Nanobody variants against nitrogen regulatory protein P-II

The target was nitrogen regulatory protein P-II: MHTVPLTLLTIIGEGLLRERLITEIERAGAKGYTITECSGSGSRHRRVGELLGENMKLECVVSPEVADKLLGILSDEYFPHFAVIAYLSPVSVIRGDKYV

The starting nanobody, numbered sequentially along its chain, was: EVQLVESGGGVVQPGGSLRLSCAASGFTISLSISYWYRQAAGIERELIASIGLFGSTKYVKSVKGRFTISRDNSENTMYLQMNSLRAEDTGLYYCAKLVFRQTGNGYAISADSLYWGQGTLVTVSS

Predicted structure:
């Protein structure tokens, strides 16, 4: 069994960004993604009680090149305007050629 | 505590070259996305070059082929080699970095992770 070192990119942000982020991920060349609807009191600035269904967590396993593209997009176009956090986790993936 | 200091600006004739440096201090992790911006008088600051966490580079059309971004992570220093300089390249040049913070077994960034230098002036004139 061979594994390929890749990066799990996780983006947590406002649910209204769902379609935009899916578009960016596909445009950057990611082969797939998983979206989870989430809620929490600490995930938004200036919360006033509308917690459920307003945040999303988007996960994609990506190559270094795709990660750099997506991080650049987040930095240039999302961080200045929206409550978004991204994090990277190193992962090893069986059948990694599927994700690159 | 993160500080970025640009250097290497100056006065140069059209067609000349300059090498800008951006030295980073106040952190021990070299994991970052690095940028060069420039600002001409009366114009908003524009991104001109970037180097990603994994080494991918990107340039705006007006500098592609003339400018090269690079970095030396062992010295926490980023560079911009500027060749074939033109009068329109005159401006204040800033470095910026998104610096990753360690969280558990991974690394995170957000708007709070962006740091800016003070700028270094480049003047291209005959």
């Amino acid at each position: 069994m061979h594994t390929v070192p890749l990066t799990l990119l996780t983006i947590i942000g406002e649910g209204l960004l769902r379609e935009r982020l899916i578009t960016e991920i596909e445009r950057a060349g990611a082969k797939g993604y998983t979206i989870t609807e989430c809620s929490g009191s600490g995930s938004r600035h200036r919360r006033v009680g509308e917690l459920l269904g307003e945040n999303m967590k988007l996960e994609c396993v990506v190559s270094p090149e795709v990660a750099d593209k997506l991080l650049g997009i987040l930095s240039d176009e999302y961080f200045p305007h929206f409550a978004v956090i991204a994090y990277l986790s190193p992962v090893s993936v069986i059948r990694g050629d599927k994700y690159v | 505590e993160v500080q970025l200091v640009e250097s290497g600006g100056g006065v140069v004739q059209p067609g000349g070259s300059l090498r800008l440096s951006c030295a980073a201090s106040g952190f021990t992790i070299s994991l970052s996305i690095s940028y060069w911006y420039r600002q001409a008088a009366g114009i908003e600051r524009e991104l001109i070059a970037s180097i990603g966490l994994f080494g991918s580079t990107k340039y705006v059309k007006s500098v592609k082929g003339r400018f090269t971004i690079s970095r030396d992570n062992s010295e926490n220093t980023m560079y911009l080699q500027m060749n074939s300089l033109r009068a329109e390249d005159t401006g204040l040049y800033y470095c910026a970095k998104l610096v990753f913070r360690q969280t558990g077994n991974g690394y995170a960034i957000s708007a709070d992770s962006l740091y800016w230098g003070q700028g270094t002036l480049v003047t291209v004139s005959s």

All structures and outcomes here were computational predictions and may differ from what real molecules do.

The first variant carried F54->N in CDR2. The binder's F54 lay against target residues P64, A67 and D68 on a helix, with its backbone hydrogen-bonded to D68. The variant ranked worse, so the starting design remained the incumbent, the best so far. No reliable binding position emerged, possibly because a small polar amide could not cover the helix surface as the ring had.

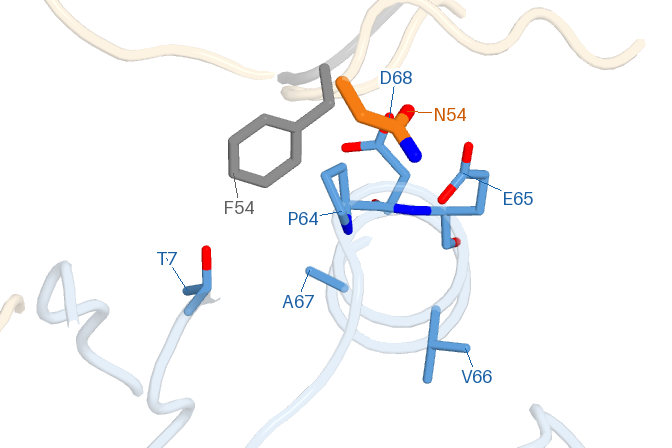
F54->N laid onto the incumbent's pose, with the old side chain gray, the new one orange and target residues, including P64, A67 and D68, blue. Throughout, dashed lines are the polar contacts of just the one model drawn; some don't hold up in repeat predictions, and the text doesn't count them.

G52->N in CDR2 was combined with I109->Y in CDR3. G52 only grazed target D68, while I109 rested on target F79 and formed a backbone-to-backbone hydrogen bond with target A86. The pair ranked worse and was dropped. The complex could not be modelled with confidence. Both mutations added bulk, so crowding at either site was plausible.

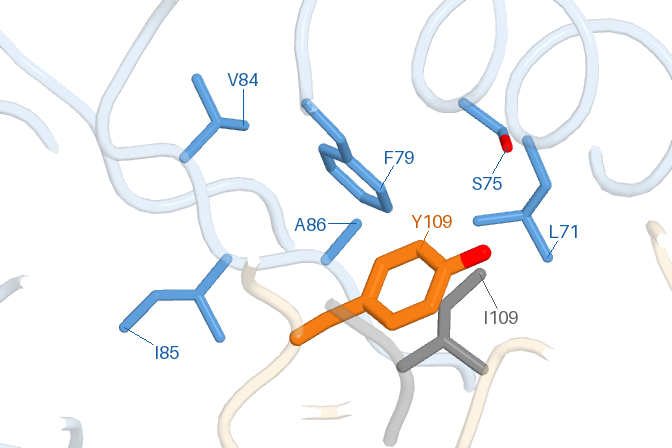
I109->Y among target residues L71, S75, F79 and A86.

I109->W, made alone, replaced the same isoleucine at target F79 and A86. It ranked worse than the incumbent, and the binder's placement was uncertain. The large indole may have been hard to fit where the CDR3 backbone had to lie close to a target strand.

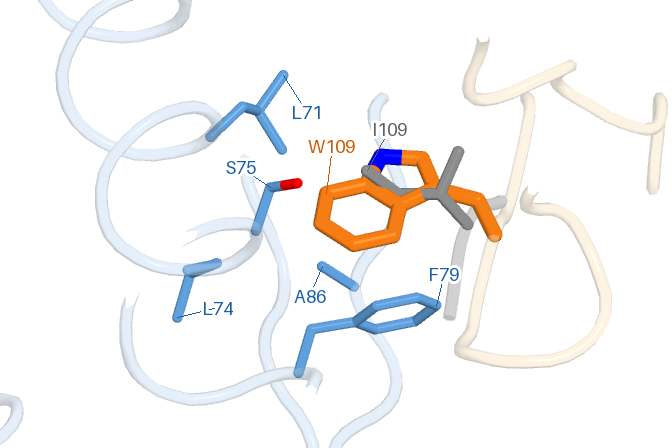
I109->W with target residues L71, L74, S75, F79 and A86.

Y107->L changed a CDR3 residue whose contact was a main-chain hydrogen bond with target L88. This variant ranked better and became the incumbent. L107 made the same bond and nothing new, so the contacts did not explain the gain.

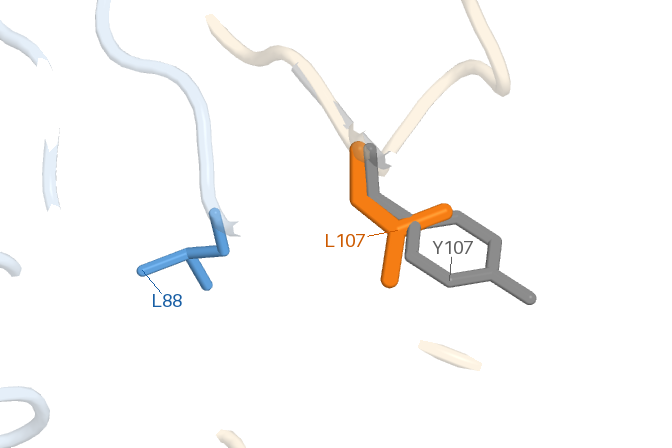
Y107->L beside target residue L88.

With L107 carried forward, F54->V exchanged the ring on target P64, A67 and D68 for a short, branched side chain. It ranked far worse and gave no dependable binding mode. Hydrophobic character alone appeared insufficient here, perhaps because valine lacked the reach of phenylalanine.

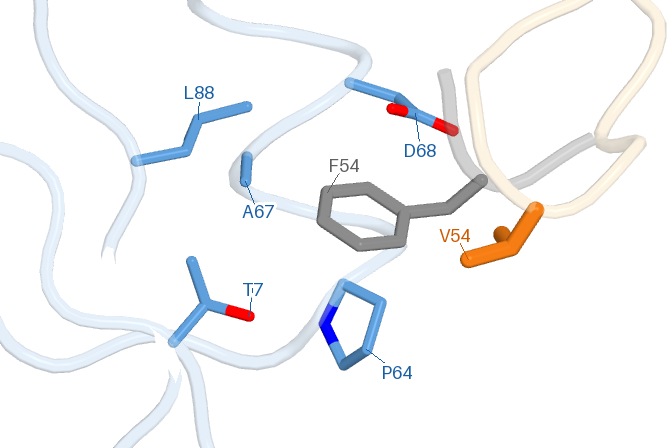
F54->V with target residues T7, P64, A67, D68 and L88.

L98->Y altered a CDR3 leucine that touched target S75 and F79. The result ranked better, giving an incumbent with both Y98 and L107. Tyrosine kept the same partners, while binder L53 gained contact with target L71 and binder I109 with target A86. An aromatic ring may have suited the target's F79 and helped the neighboring loops settle closer.

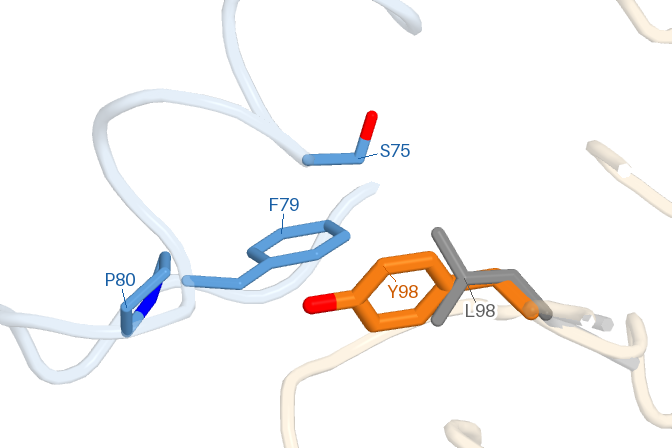
L98->Y near target residues S75, F79 and P80.

Y98->N and L107->Q were then made together. Y98 leaned on target S75 and F79, and the backbone of L107 paired with that of target L88. The variant ranked far worse than the incumbent, with no trustworthy arrangement of the two proteins. Loss of the ring beside target F79 was a likely cause, though it could not be separated from the mutation at 107.

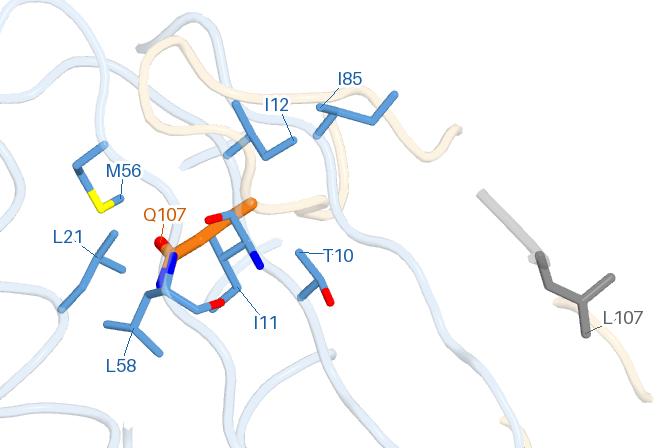
L107->Q laid onto the incumbent's pose, with target residues including T10, I11, I12 and I85.

Y35->A in CDR1 accompanied F54->W. Y35 was hydrogen-bonded to target S75, and F54 covered target P64, A67 and D68. This combination ranked far worse. W54 kept the old contacts and also reached target T7 and L88, but A35 had no consistent partner. The binder shifted, parting its L53 from target L71 and breaking the backbone hydrogen bond from its N105 to target S89. Either the missing tyrosine or the larger ring could have moved it.

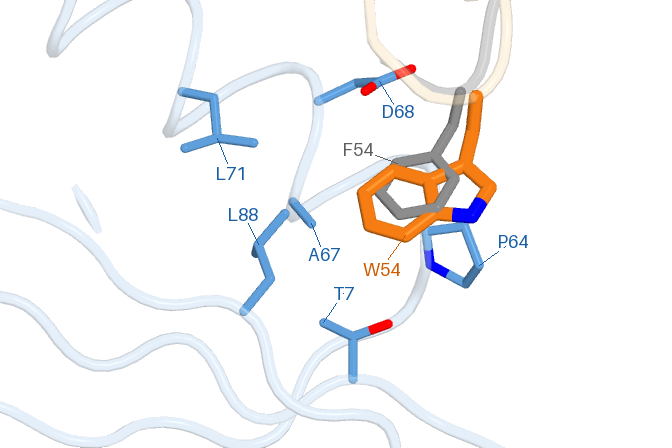
F54->W surrounded by target residues T7, P64, A67, D68, L71 and L88.

F54->Q put a flexible amide in place of the ring at target P64, A67 and D68. The variant ranked worse. Q54 touched target E65 and D68 and hydrogen-bonded to the latter, and binder Y35 gained a bond to target D76. However, binder G55 and S56 lost their backbone bonds to target D68, and S56 no longer sat snugly against it. The new polar contacts apparently did not make up for the loop's original fit.

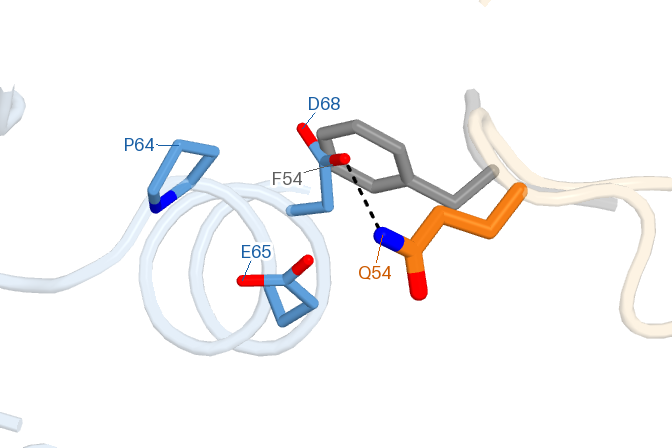
F54->Q with target residues P64, E65 and D68, the old binder laid onto the new pose.

Y35->Q and F54->I replaced the tyrosine bonded to target S75 and the phenylalanine on target P64, A67 and D68. The ranking was about the same, and the incumbent stayed. Q35 hydrogen-bonded to target D76, which binder L47 now also touched, and I54 met target E65 and D68. Binder G55 and S56 lost the same contacts as with glutamine at 54. Gains around target D76 may have offset those losses, but neither mutation was tested alone.

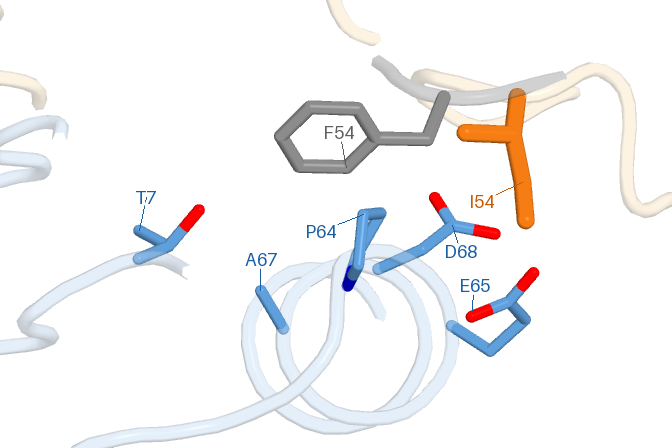
F54->I near target residues T7, P64, E65, A67 and D68.

Y98->F and F100->Y removed a hydroxyl from one CDR3 ring and added one to another. Y98 contacted target S75 and F79, and F100 lay on target L71 and L88. The variant ranked far worse. F98 retained its partners, but Y100 kept only target L88, and binder N105 lost its bond to target S89. A hydroxyl may have been unwelcome beside the target's leucines, although removing the one at 98 could also have mattered.

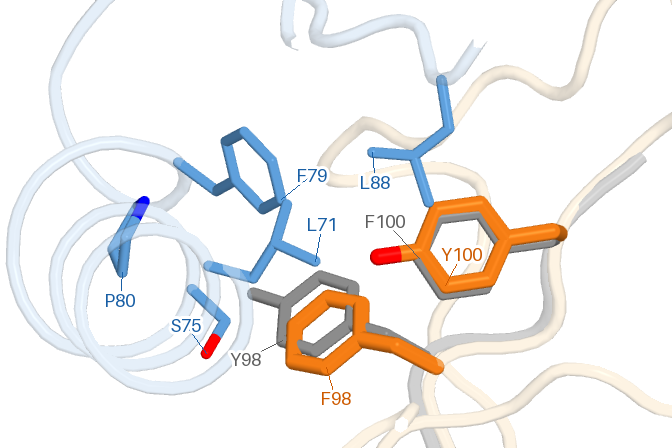
Y98->F and F100->Y with target residues L71, S75, F79, P80 and L88.

A108->I enlarged a CDR3 side chain that sat against target Y87. It ranked roughly level with the incumbent and was not kept. I108 touched both I85 and Y87 on the target strand, while the bond from binder N105 to target S89 disappeared. The site seemed to have room for a larger hydrophobic group without rewarding it.

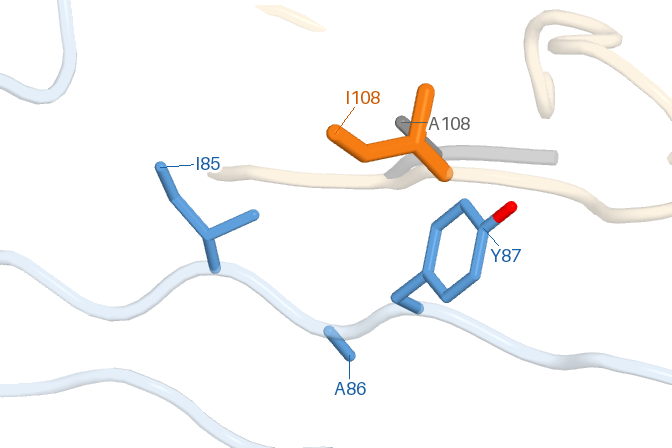
A108->I with target residues I85, A86 and Y87, the old binder laid onto the new pose.

I109->K introduced a positive charge where isoleucine nestled against target F79 and A86 and paired with the A86 backbone. This variant ranked far worse, and the binder could not be placed reliably. Burying a charge in such nonpolar surroundings was probably costly.

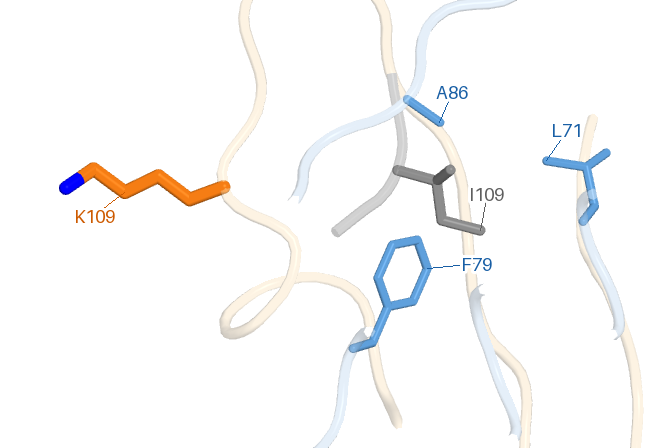
I109->K laid onto the incumbent's pose, beside target residues L71, F79 and A86.

I109->F offered a nonpolar ring to the isoleucine's partners, target F79 and A86. It ranked worse. F109 preserved those contacts and the backbone bond and also reached target L71, but binder K58 lost its salt bridge with target D76, and binder N105 its bond to target S89. Accommodating the ring may have disturbed the fit elsewhere, in keeping with the other aromatic residues tried here.

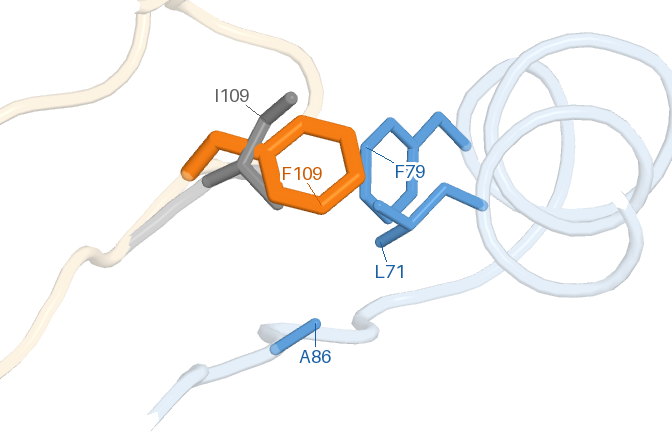
I109->F among target residues L71, F79 and A86.

F54->P changed the residue that covered target P64, A67 and D68 and bonded to D68 through its backbone. The variant ranked far worse, without a convincing model of the complex. Proline has no backbone NH to donate and restricts loop shape, so it probably disrupted the hydrogen bonding as well as removing the aromatic surface.

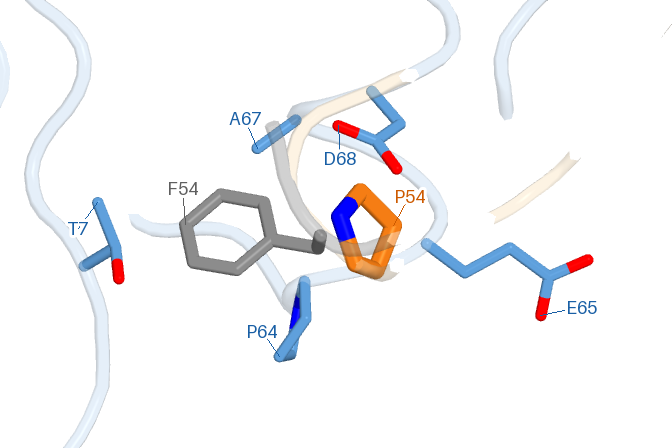
F54->P laid onto the incumbent's pose, with target residues including P64, A67 and D68.

N105->S was paired with A108->L. Both original residues touched target Y87, and the backbone of N105 bonded to target S89. The ranking was essentially unchanged, and neither mutation was carried forward. S105 reproduced the asparagine's contacts, and L108 added target I85. As with isoleucine, extra contact from position 108 appeared to bring little.

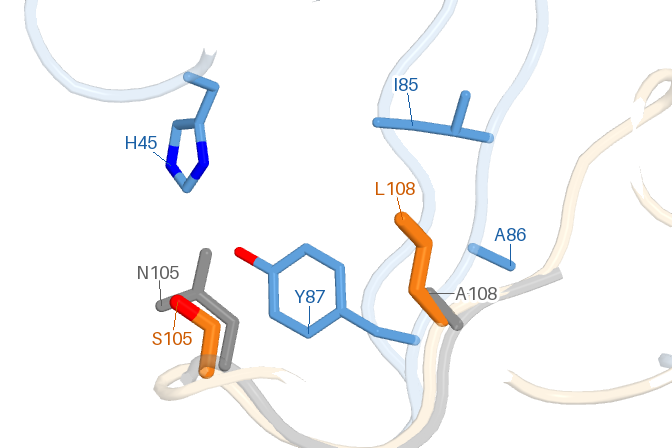
A108->L and N105->S with target residues H45, I85, A86 and Y87.

S56->M replaced a CDR2 serine that lay against target D68 and hydrogen-bonded to it through both backbone and side chain. The variant ranked about even with the incumbent, which was retained. M56 kept the backbone bond and touched target D68 and K69, but the hydroxyl's bond was gone, as was that from binder N105 to target S89. The serine hydroxyl seemed dispensable, or else the longer side chain compensated for it.

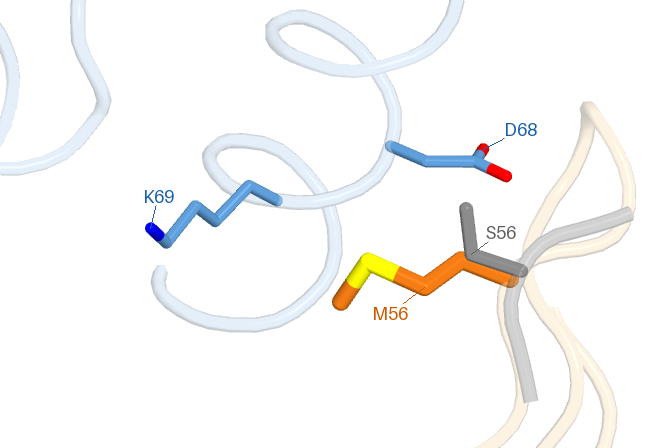
S56->M beside target residues D68 and K69.

Y98->S came with N105->Y. Y98 rested on target S75 and F79, while N105 touched target Y87 and bonded to target S89. Together they ranked far worse. S98 hydrogen-bonded to target S75 but no longer reached F79, and the salt bridge between binder K58 and target D76 was lost. Since Y105 kept the asparagine's contacts, the missing ring at 98 was the likelier cause, though it was not isolated.

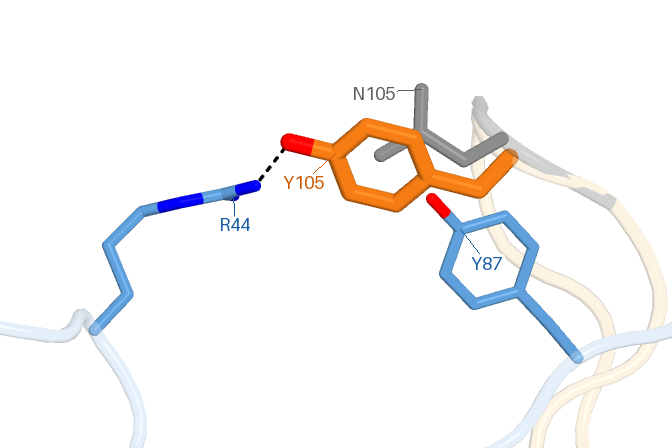
N105->Y near target residues R44 and Y87.

G106->T and I109->V were made together in CDR3. G106 only brushed target L88 and S89, and I109 sat against target F79 and A86. The variant ranked better and became the incumbent. T106 lay on target Y87 and hydrogen-bonded to target S89. V109 kept target F79 and the backbone bond to A86, but no longer fitted closely against A86. Binder N105 traded its bond to target S89 for contact with target P90. Threonine's new contacts, a smaller residue at 109, or both could have accounted for the gain.

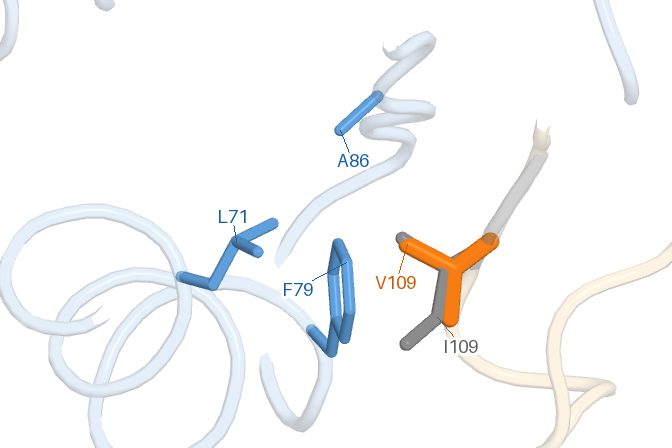
I109->V with target residues L71, F79 and A86.

That variant was the best overall. It carried L98->Y, G106->T, Y107->L and I109->V, ranked far better than the start and had a confidently predicted interface.

Its sequence was: EVQLVESGGGVVQPGGSLRLSCAASGFTISLSISYWYRQAAGIERELIASIGLFGSTKYVKSVKGRFTISRDNSENTMYLQMNSLRAEDTGLYYCAKYVFRQTGNTLAVSADSLYWGQGTLVTVSS

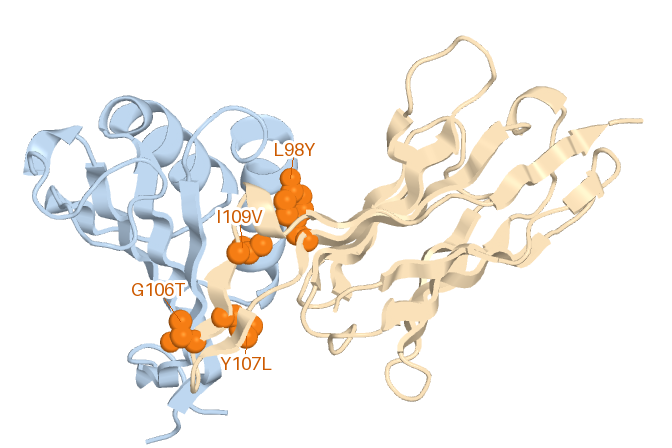
The whole final complex, with the target pale blue, the binder pale orange and side chains that differ from the start as orange spheres.

Overall, the predictions favored a binder that engaged both the target's helix and its neighboring strand. On the helix, the backbone of binder residues 53 to 56 hydrogen-bonded to target D68, with F54 covering the adjacent surface. Phenylalanine ranked above every single replacement tried at 54, and isoleucine drew level only in a variant that also had Q35. Further along, binder I33, L53 and F100 gave target L71 nonpolar partners, Y35 bonded to target S75, and K58 supplied a positive charge for target D76.

In CDR3, the predictions favored tyrosine at 98 against target F79, and a compact aliphatic residue, valine or isoleucine, at 109. The backbones of binder 107 and 109 paired with target L88 and A86, with leucine preferred to tyrosine at 107. Threonine at 106, tested only alongside V109, added contact with target Y87 and S89. Binder positions 56, 105 and 108 accepted some substitutions without benefit.

The predicted things to avoid were aromatic bulk or lysine at 109, and proline, valine or a polar amide at 54. Small polar residues at 98, alanine at 35 with tryptophan at 54, and phenylalanine at 98 with tyrosine at 100 were also disfavored, though only paired mutations supported this. Added contacts at one position were a poor guide to predicted binding when the rest of the interface lost its fit.